# Minibinder design against a DUF3795 domain

A tyrosine sits in a loop of the target, a DUF3795 domain-containing protein from a Deltaproteobacteria bacterium, with a phenylalanine and several polar residues a little further along the chain.

Target sequence: MIKLACCGDDCNFCPRYDATLNQDKQKLKEIAVLWQKIGWRENIDPPETLACYGCETFNRPCEYKVRECCIEKNIDNCGKCESYPCDKIEKAYEITQINIERYKDLLSKEEYEVFVKAFFSKKDNLDRVNREFKNKKKN

Starting minibinder, 69 residues: GRFTERQIDRFLEAYEQAVALMGDPEEAGRHLAEMRAYSGDASPEFVERFAEAAKSLSLEELREFLRSV

Predicted structure:
């Protein structure tokens, strides 16, 4: 089953979501180290702060504000929005293009392949959802 | 109540995962309630009440607690 974040990231490949579902504390420790190494966290934070329980429960501010928007509209992700694509999600796509090149040298080949699936495929994922959403409306 | 049934379901799912990860119901409850207080969805009073309830209440009882707030 596909599990997408509000922004179109793929939770099925996300190390944080996977480690959380499996109650894997050691993996969360490794993730905390990796997140600091690549600059996604300033410090090596306590492992439990790297846990992810899904967008609707994890209320930290979204950089792109799409999580807050999806919650307000009561939709699973931006692909189910009548106005898709909007300026908010297009900004996330713009940042993704920068990240695709930025992290190639910071991550192992295996880590990078996971990151591409989990974090660098938002547009492909949401375009697919939006096509399905629009087809249901026509039918 | 302040929370929809969908919000309650997701919060309790996260709570169960947090308990499994952290090993302590009160600590897990406080952690998740604080995340909602950070976003403005819950008050500091809610954080303390939920953490206290998590010490002794079953999941079903916590669901009723959330419905009552």
């Amino acid at each position: 089953m596909i599990k997408l974040a509000c922004c179109g990231d793929d939770c099925n490949f996300c190390p944080r979501y996977d480690a959380t579902l499996n109650q894997d504390k050691q993996k969360l420790k490794e993730i905390a180290v990796l997140w600091q190494k690549i600059g996604w966290r300033e410090n090596i934070d306590p492992p439990e702060t790297l846990a992810c329980y899904g967008c609707e429960t994890f209320n930290r501010p979204c950089e792109y504000k799409v999580r807050e928007c999806c919650i307000e509209k009561n939709i699973d992700n931006c692909g189910k929005c009548e106005s898709y694509p909007c300026d908010k999600i297009e900004k996330a796509y713009e940042i993704t293009q920068i990240n695709i090149e930025r992290y190639k040298d910071l991550l192992s080949k295996e880590e990078y392949e996971v990151f591409v699936k989990a974090f660098f495929s938002k547009k492909d994922n949401l375009d697919r959802v939006n096509r399905e959403f629009k087809n249901k409306k026509k039918n | 109540g302040r929370f929809t049934e969908r919000q309650i379901d997701r919060f309790l799912e996260a709570y169960e995962q947090a308990v499994a990860l952290m090993g302590d119901p009160e600590e897990a409850g406080r952690h998740l309630a604080e995340m909602r207080a950070y976003s403005g969805d819950a008050s500091p009073e809610f954080v303390e009440r939920f953490a206290e309830a998590a010490k002794s209440l079953s999941l079903e009882e916590l669901r009723e607690f959330l419905r009552s707030v």

All structures here are models, and the effects on binding are estimates drawn from them, untested by experiment. Mutations are always in the binder, and each trial is compared with the parent sequence, the best design up to that point.

## Helix 1 and helix 2

Trial 1, Q17N, leaves predicted binding about the same. It shortens a polar side chain on helix 1 while keeping its amide. Neither this variant nor the starting design has a reliable placement on the target, so there are no contacts to compare.

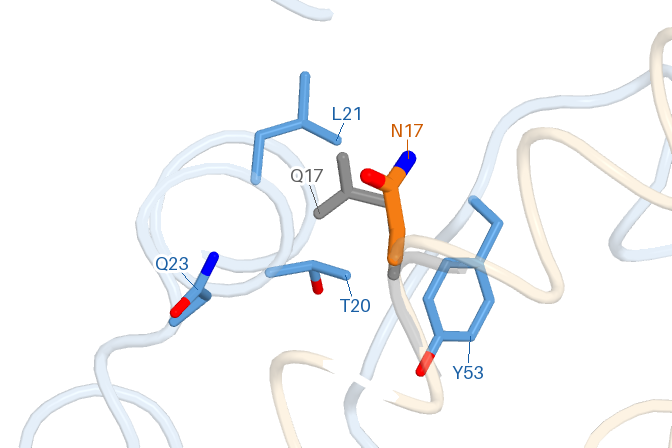
Q17N near target T20, L21, Q23 and Y53, with the old side chain gray, the new one orange and target residues blue. These views use one predicted model apiece and draw its polar contacts as dashes; some don't hold up in repeat predictions, and the text doesn't count them.

With R6N+A14M, trial 2 is predicted to bind worse. Helix 1 loses a positive charge and gains a long nonpolar side chain, but the binder's position remains too uncertain to show a cause.

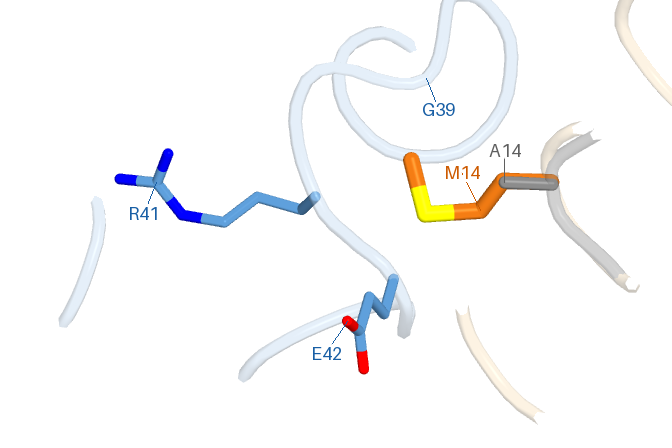
A14M beside target G39, R41 and E42, with the old binder overlaid on the new pose.

In trial 3, A20S+R36P, the modelled interface deteriorates. Serine in helix 1 and especially proline in helix 2 are poorer helix formers than the residues they replace, a possible explanation in the absence of dependable contacts.

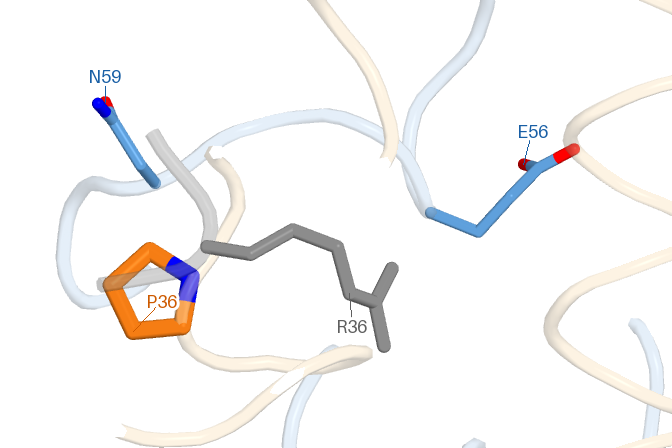
R36P with target E56 and N59.

R6E+M35A also lowers predicted binding in trial 4. It reverses a charge on helix 1 and trims nonpolar surface from helix 2, with no trustworthy complex to show which matters.

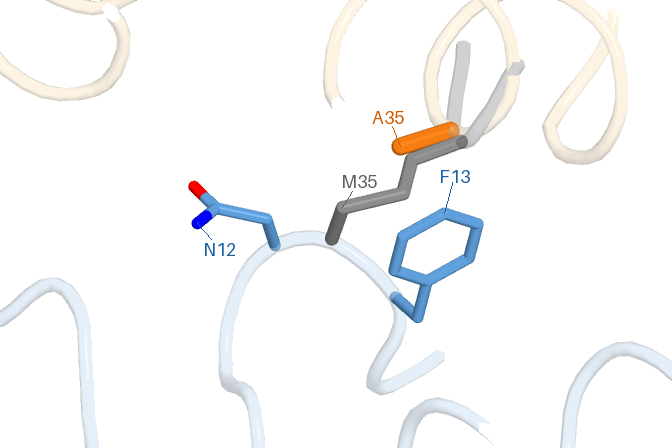
M35A near target N12 and F13, with the old binder superimposed on the new pose.

Trial 5 makes Q17T+L21E, and is expected to bind worse. Helix 1 takes on a β-branched threonine and trades a leucine for a charged residue. The binding mode is still unresolved, and the starting design remains the parent sequence.

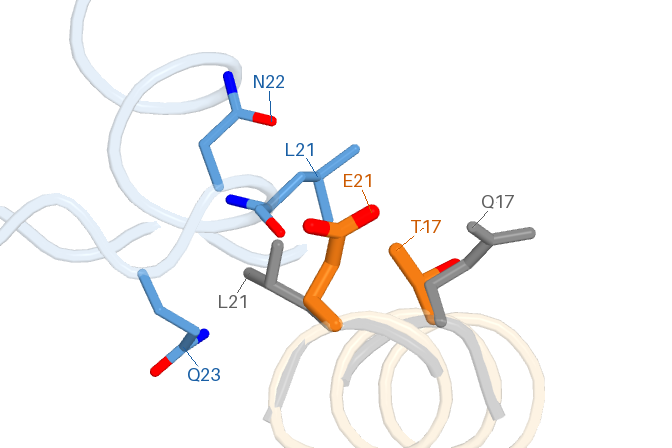
Q17T+L21E near target L21, N22 and Q23, with the old binder overlaid on the new pose.

In trial 6, Q17L, the modelled interface improves. The binder now takes a defined position, with its L17 against target L21, Q23 and Y53. Leucine is close to glutamine in size but has no amide to strip of water, which probably suits the leucine and aromatic ring opposite. That would also explain why asparagine makes no difference. Q17L is carried forward.

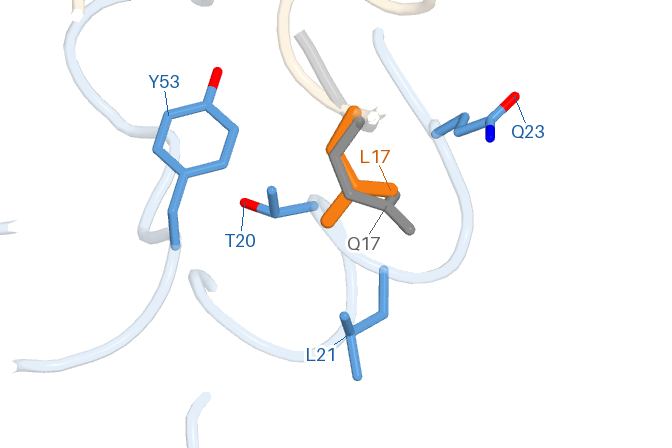
Q17L among target T20, L21, Q23 and Y53.

## Around target Y53 and P61

Trial 7, L17A+Y38L, is predicted to bind far worse. In the parent sequence, binder L17 meets target L21, Q23 and Y53, while Y38 on helix 2 rests on target P61. The variant no longer docks convincingly. Alanine is probably too short to replace L17, although the other mutation may contribute.

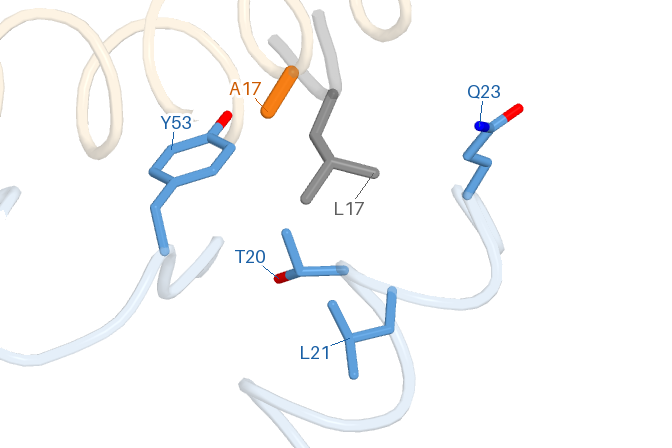
L17A with target T20, L21, Q23 and Y53, the variant overlaid on the earlier design's pose.

With A14M+H31Y in trial 8, the modelled interface deteriorates sharply. Binder A14 lies against target Y53 and T57, and H31 on helix 2 only grazes target E48 and Y53. Enlarging both leaves no reliable placement. Crowding where alanine's methyl group fits is a plausible cause, but neither mutation is tested alone.

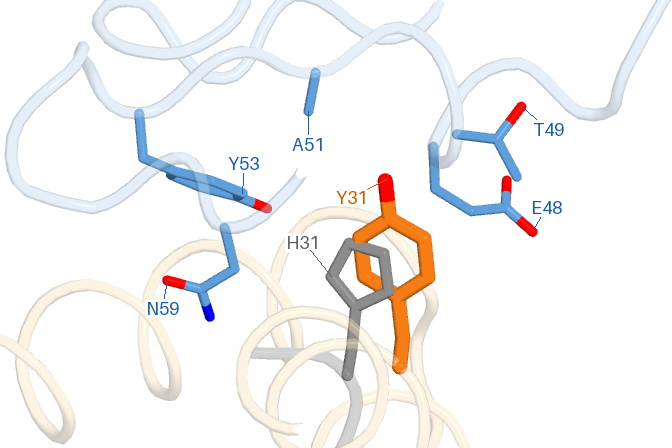
H31Y beside target E48, T49, A51, Y53 and N59.

R10I+Y38I makes little difference to predicted binding in trial 9. On helix 1, R10 gives up a salt bridge with target E56, and the isoleucine instead touches both E56 and T57. Binder position 38 loses its contact with target P61. Either these changes offset each other or neither lost contact is essential. The parent sequence stays as it is.

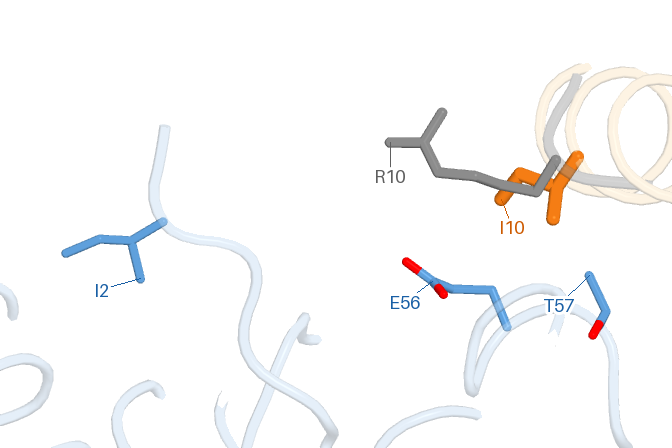
R10I with target I2, E56 and T57.

Trial 10 introduces A14E+Y38R and is predicted to bind worse. Charged side chains replace those touching target Y53, T57 and P61, and the binder's placement becomes uncertain. Burying a carboxylate against the target's tyrosine could be costly, though the arginine may share responsibility.

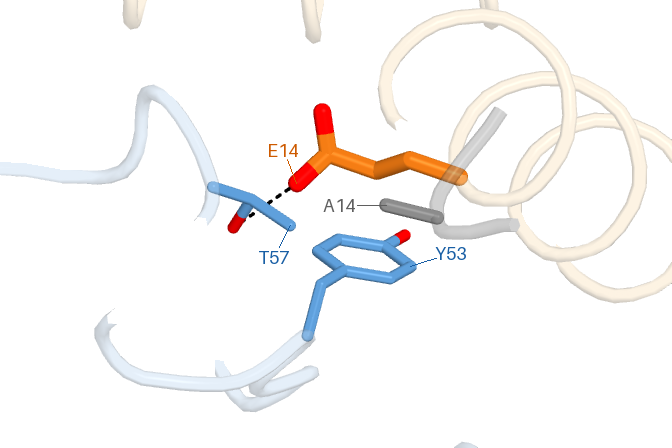
A14E next to target Y53 and T57.

For L17K+S39T, trial 11, predicted binding is much worse. The parent sequence has L17 on target L21, Q23 and Y53, and S39 of helix 2 on target F58, whereas the variant has no dependable pose. Lysine's charge seems ill suited to the patch that accepts leucine, and β-branched threonine may add strain.

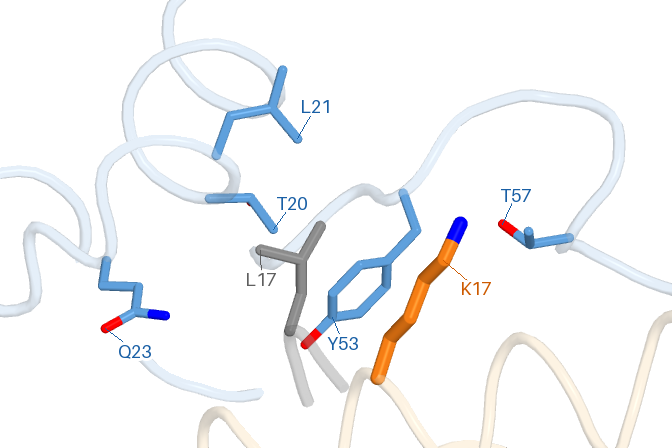
L17K among target T20, L21, Q23, Y53 and T57.

## Along the target loop from T57 to P61

Trial 12, A20G+S39N, is predicted to bind better. Binder position 39 shifts its contact from target F58 to P61. Without its methyl group, position 20 goes from resting on target Q23 to merely brushing Q23 and K25, while the backbone of binder L17 gains a hydrogen bond to Q23. Glycine may make room for that bond, and asparagine may reach further along the loop, but their contributions cannot be separated. Both join the parent sequence.

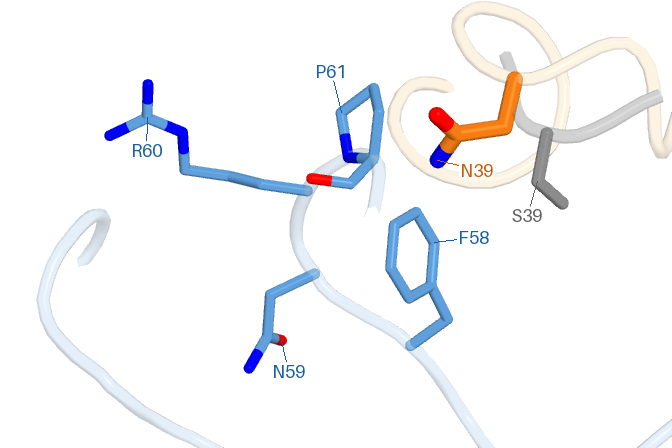
S39N beside target F58, N59, R60 and P61.

In trial 13, M35Y+Y38E, the modelled interface improves greatly. Binder M35 touches target Y53 and N59, whereas Y35 lies against F58 and N59, and E38 keeps the contact with target P61. Elsewhere, binder A14 now meets F58, binder N39 meets T57, and the backbone of binder R36 hydrogen-bonds to that of T57. An aromatic ring beside F58 may seat helix 2 more closely along the loop, although the gain belongs to the pair. Both mutations are kept.

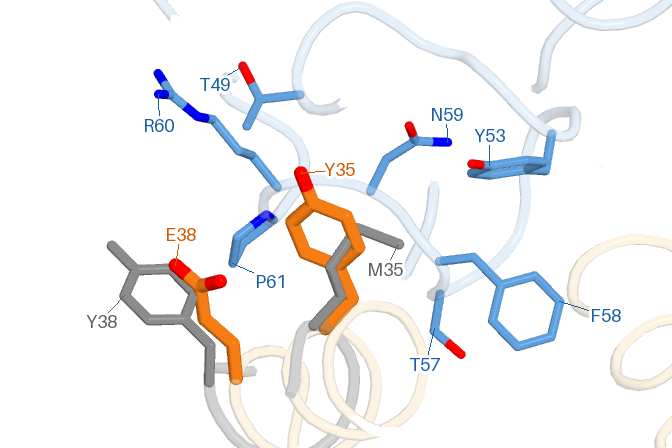
M35Y+Y38E with target T49, Y53 and the stretch from T57 to P61.

Trial 14 makes R36I+E60D and is expected to bind far worse. Binder I36 still touches target F58 but lacks the hydrogen bonds R36 makes with T57, including the link between backbones. Binder N39 loses its packing against T57 and P61, and binder D41 its hydrogen bond to T57. New contacts, from binder L17 to Q23 and binder H31 to the E48 backbone, do not compensate. Binder position 60, on helix 4, has no lasting target contact in either form, so R36I is the likelier cause.

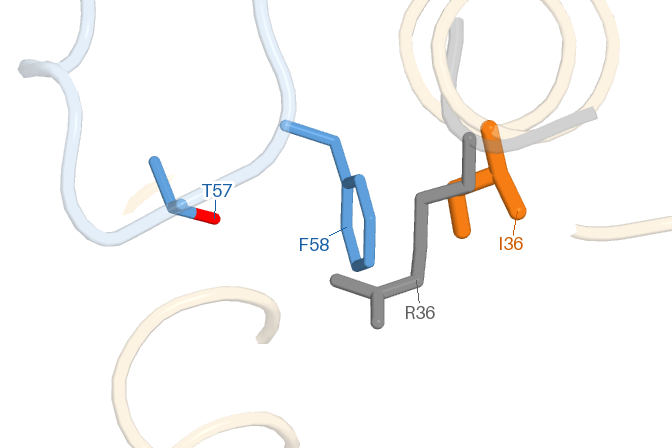
R36I next to target T57 and F58.

## Helix 1 opposite target Y53 and F58

With A14I+A18V in trial 15, the modelled interface deteriorates badly. Both binder alanines lie against target Y53, with A14 also touching F58, and the variant cannot be placed reliably. The replacements are nonpolar, so their bulk and β-branching are the probable trouble: the helix seems to pass too close to the rings to accommodate them.

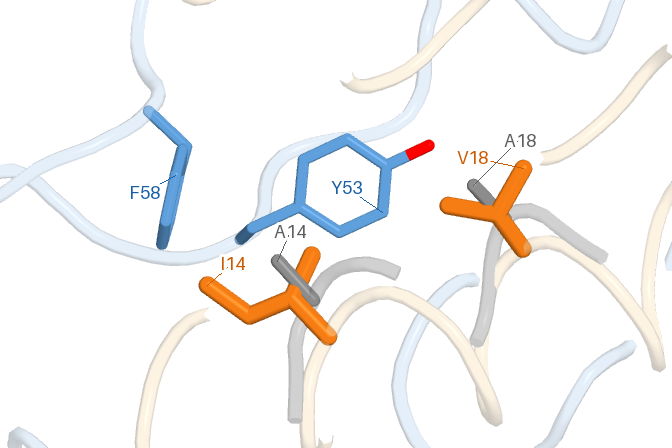
A14I+A18V facing target Y53 and F58.

Trial 16, F11L, is predicted to bind much worse. Leucine still reaches target F58, but binder A14 shifts from F58 to T57, binder R36 loses its backbone hydrogen bond with T57, and binder N39 no longer rests on T57. Since one mutation causes all this, the larger phenylalanine appears to help hold the target loop in register with both helices.

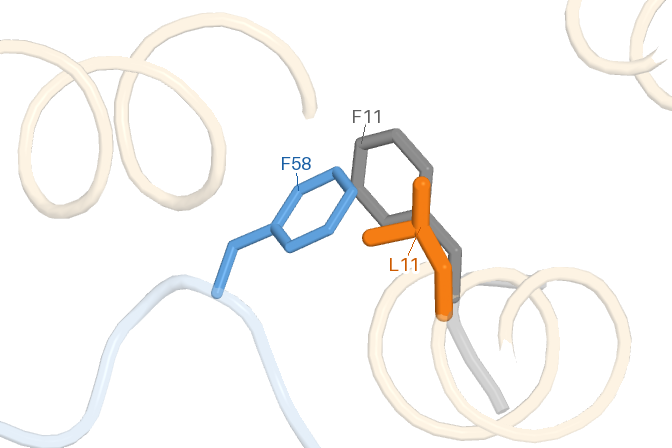
F11L beside target F58.

## The whole interface

The best design comes from trial 13. It carries Q17L+A20G+M35Y+Y38E+S39N, has a confidently modelled interface and is predicted to bind far better than the start.

Final sequence: GRFTERQIDRFLEAYELAVGLMGDPEEAGRHLAEYRAENGDASPEFVERFAEAAKSLSLEELREFLRSV

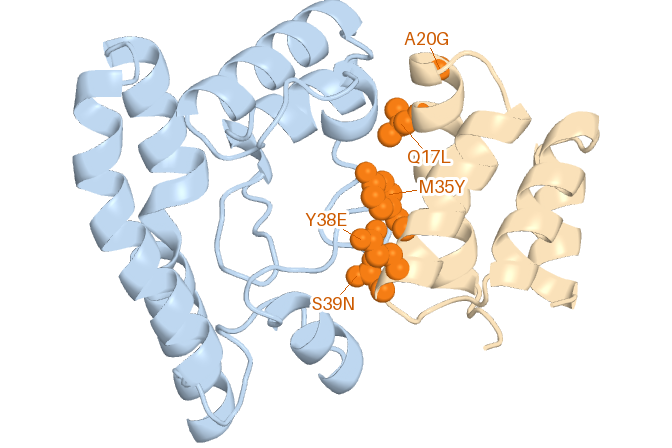
The final complex, with the target pale blue, the binder pale orange and side chains that differ from the start as orange spheres.

On helix 1, the predictions favor nonpolar side chains of carefully matched size. Leucine at binder position 17 covers target T20, L21 and Y53, and is the only gain traced to a single mutation. Alanines at 14 and 18 fit against target Y53, and phenylalanine at 11 suits target F58 much better than leucine does.

On helix 2, they favor packing around the target's rings together with hydrogen bonds to its loop. Binder L32 touches Y53 and F58, and binder Y35 touches F58 and N59. Binder R36 and the nearby loop residue D41 bond to target T57, while binder N39 bonds to the backbone of target N59. G20 with N39, and Y35 with E38, are supported only as pairs, and binder positions 10 and 38 appear more tolerant.

The models argue against short or charged residues at binder position 17, added bulk at 14 and 18, and isoleucine or proline at 36, though these warnings all come from paired mutations. Changes that loosen the contacts around target T57 are disfavored even when the mutated residue still touches F58.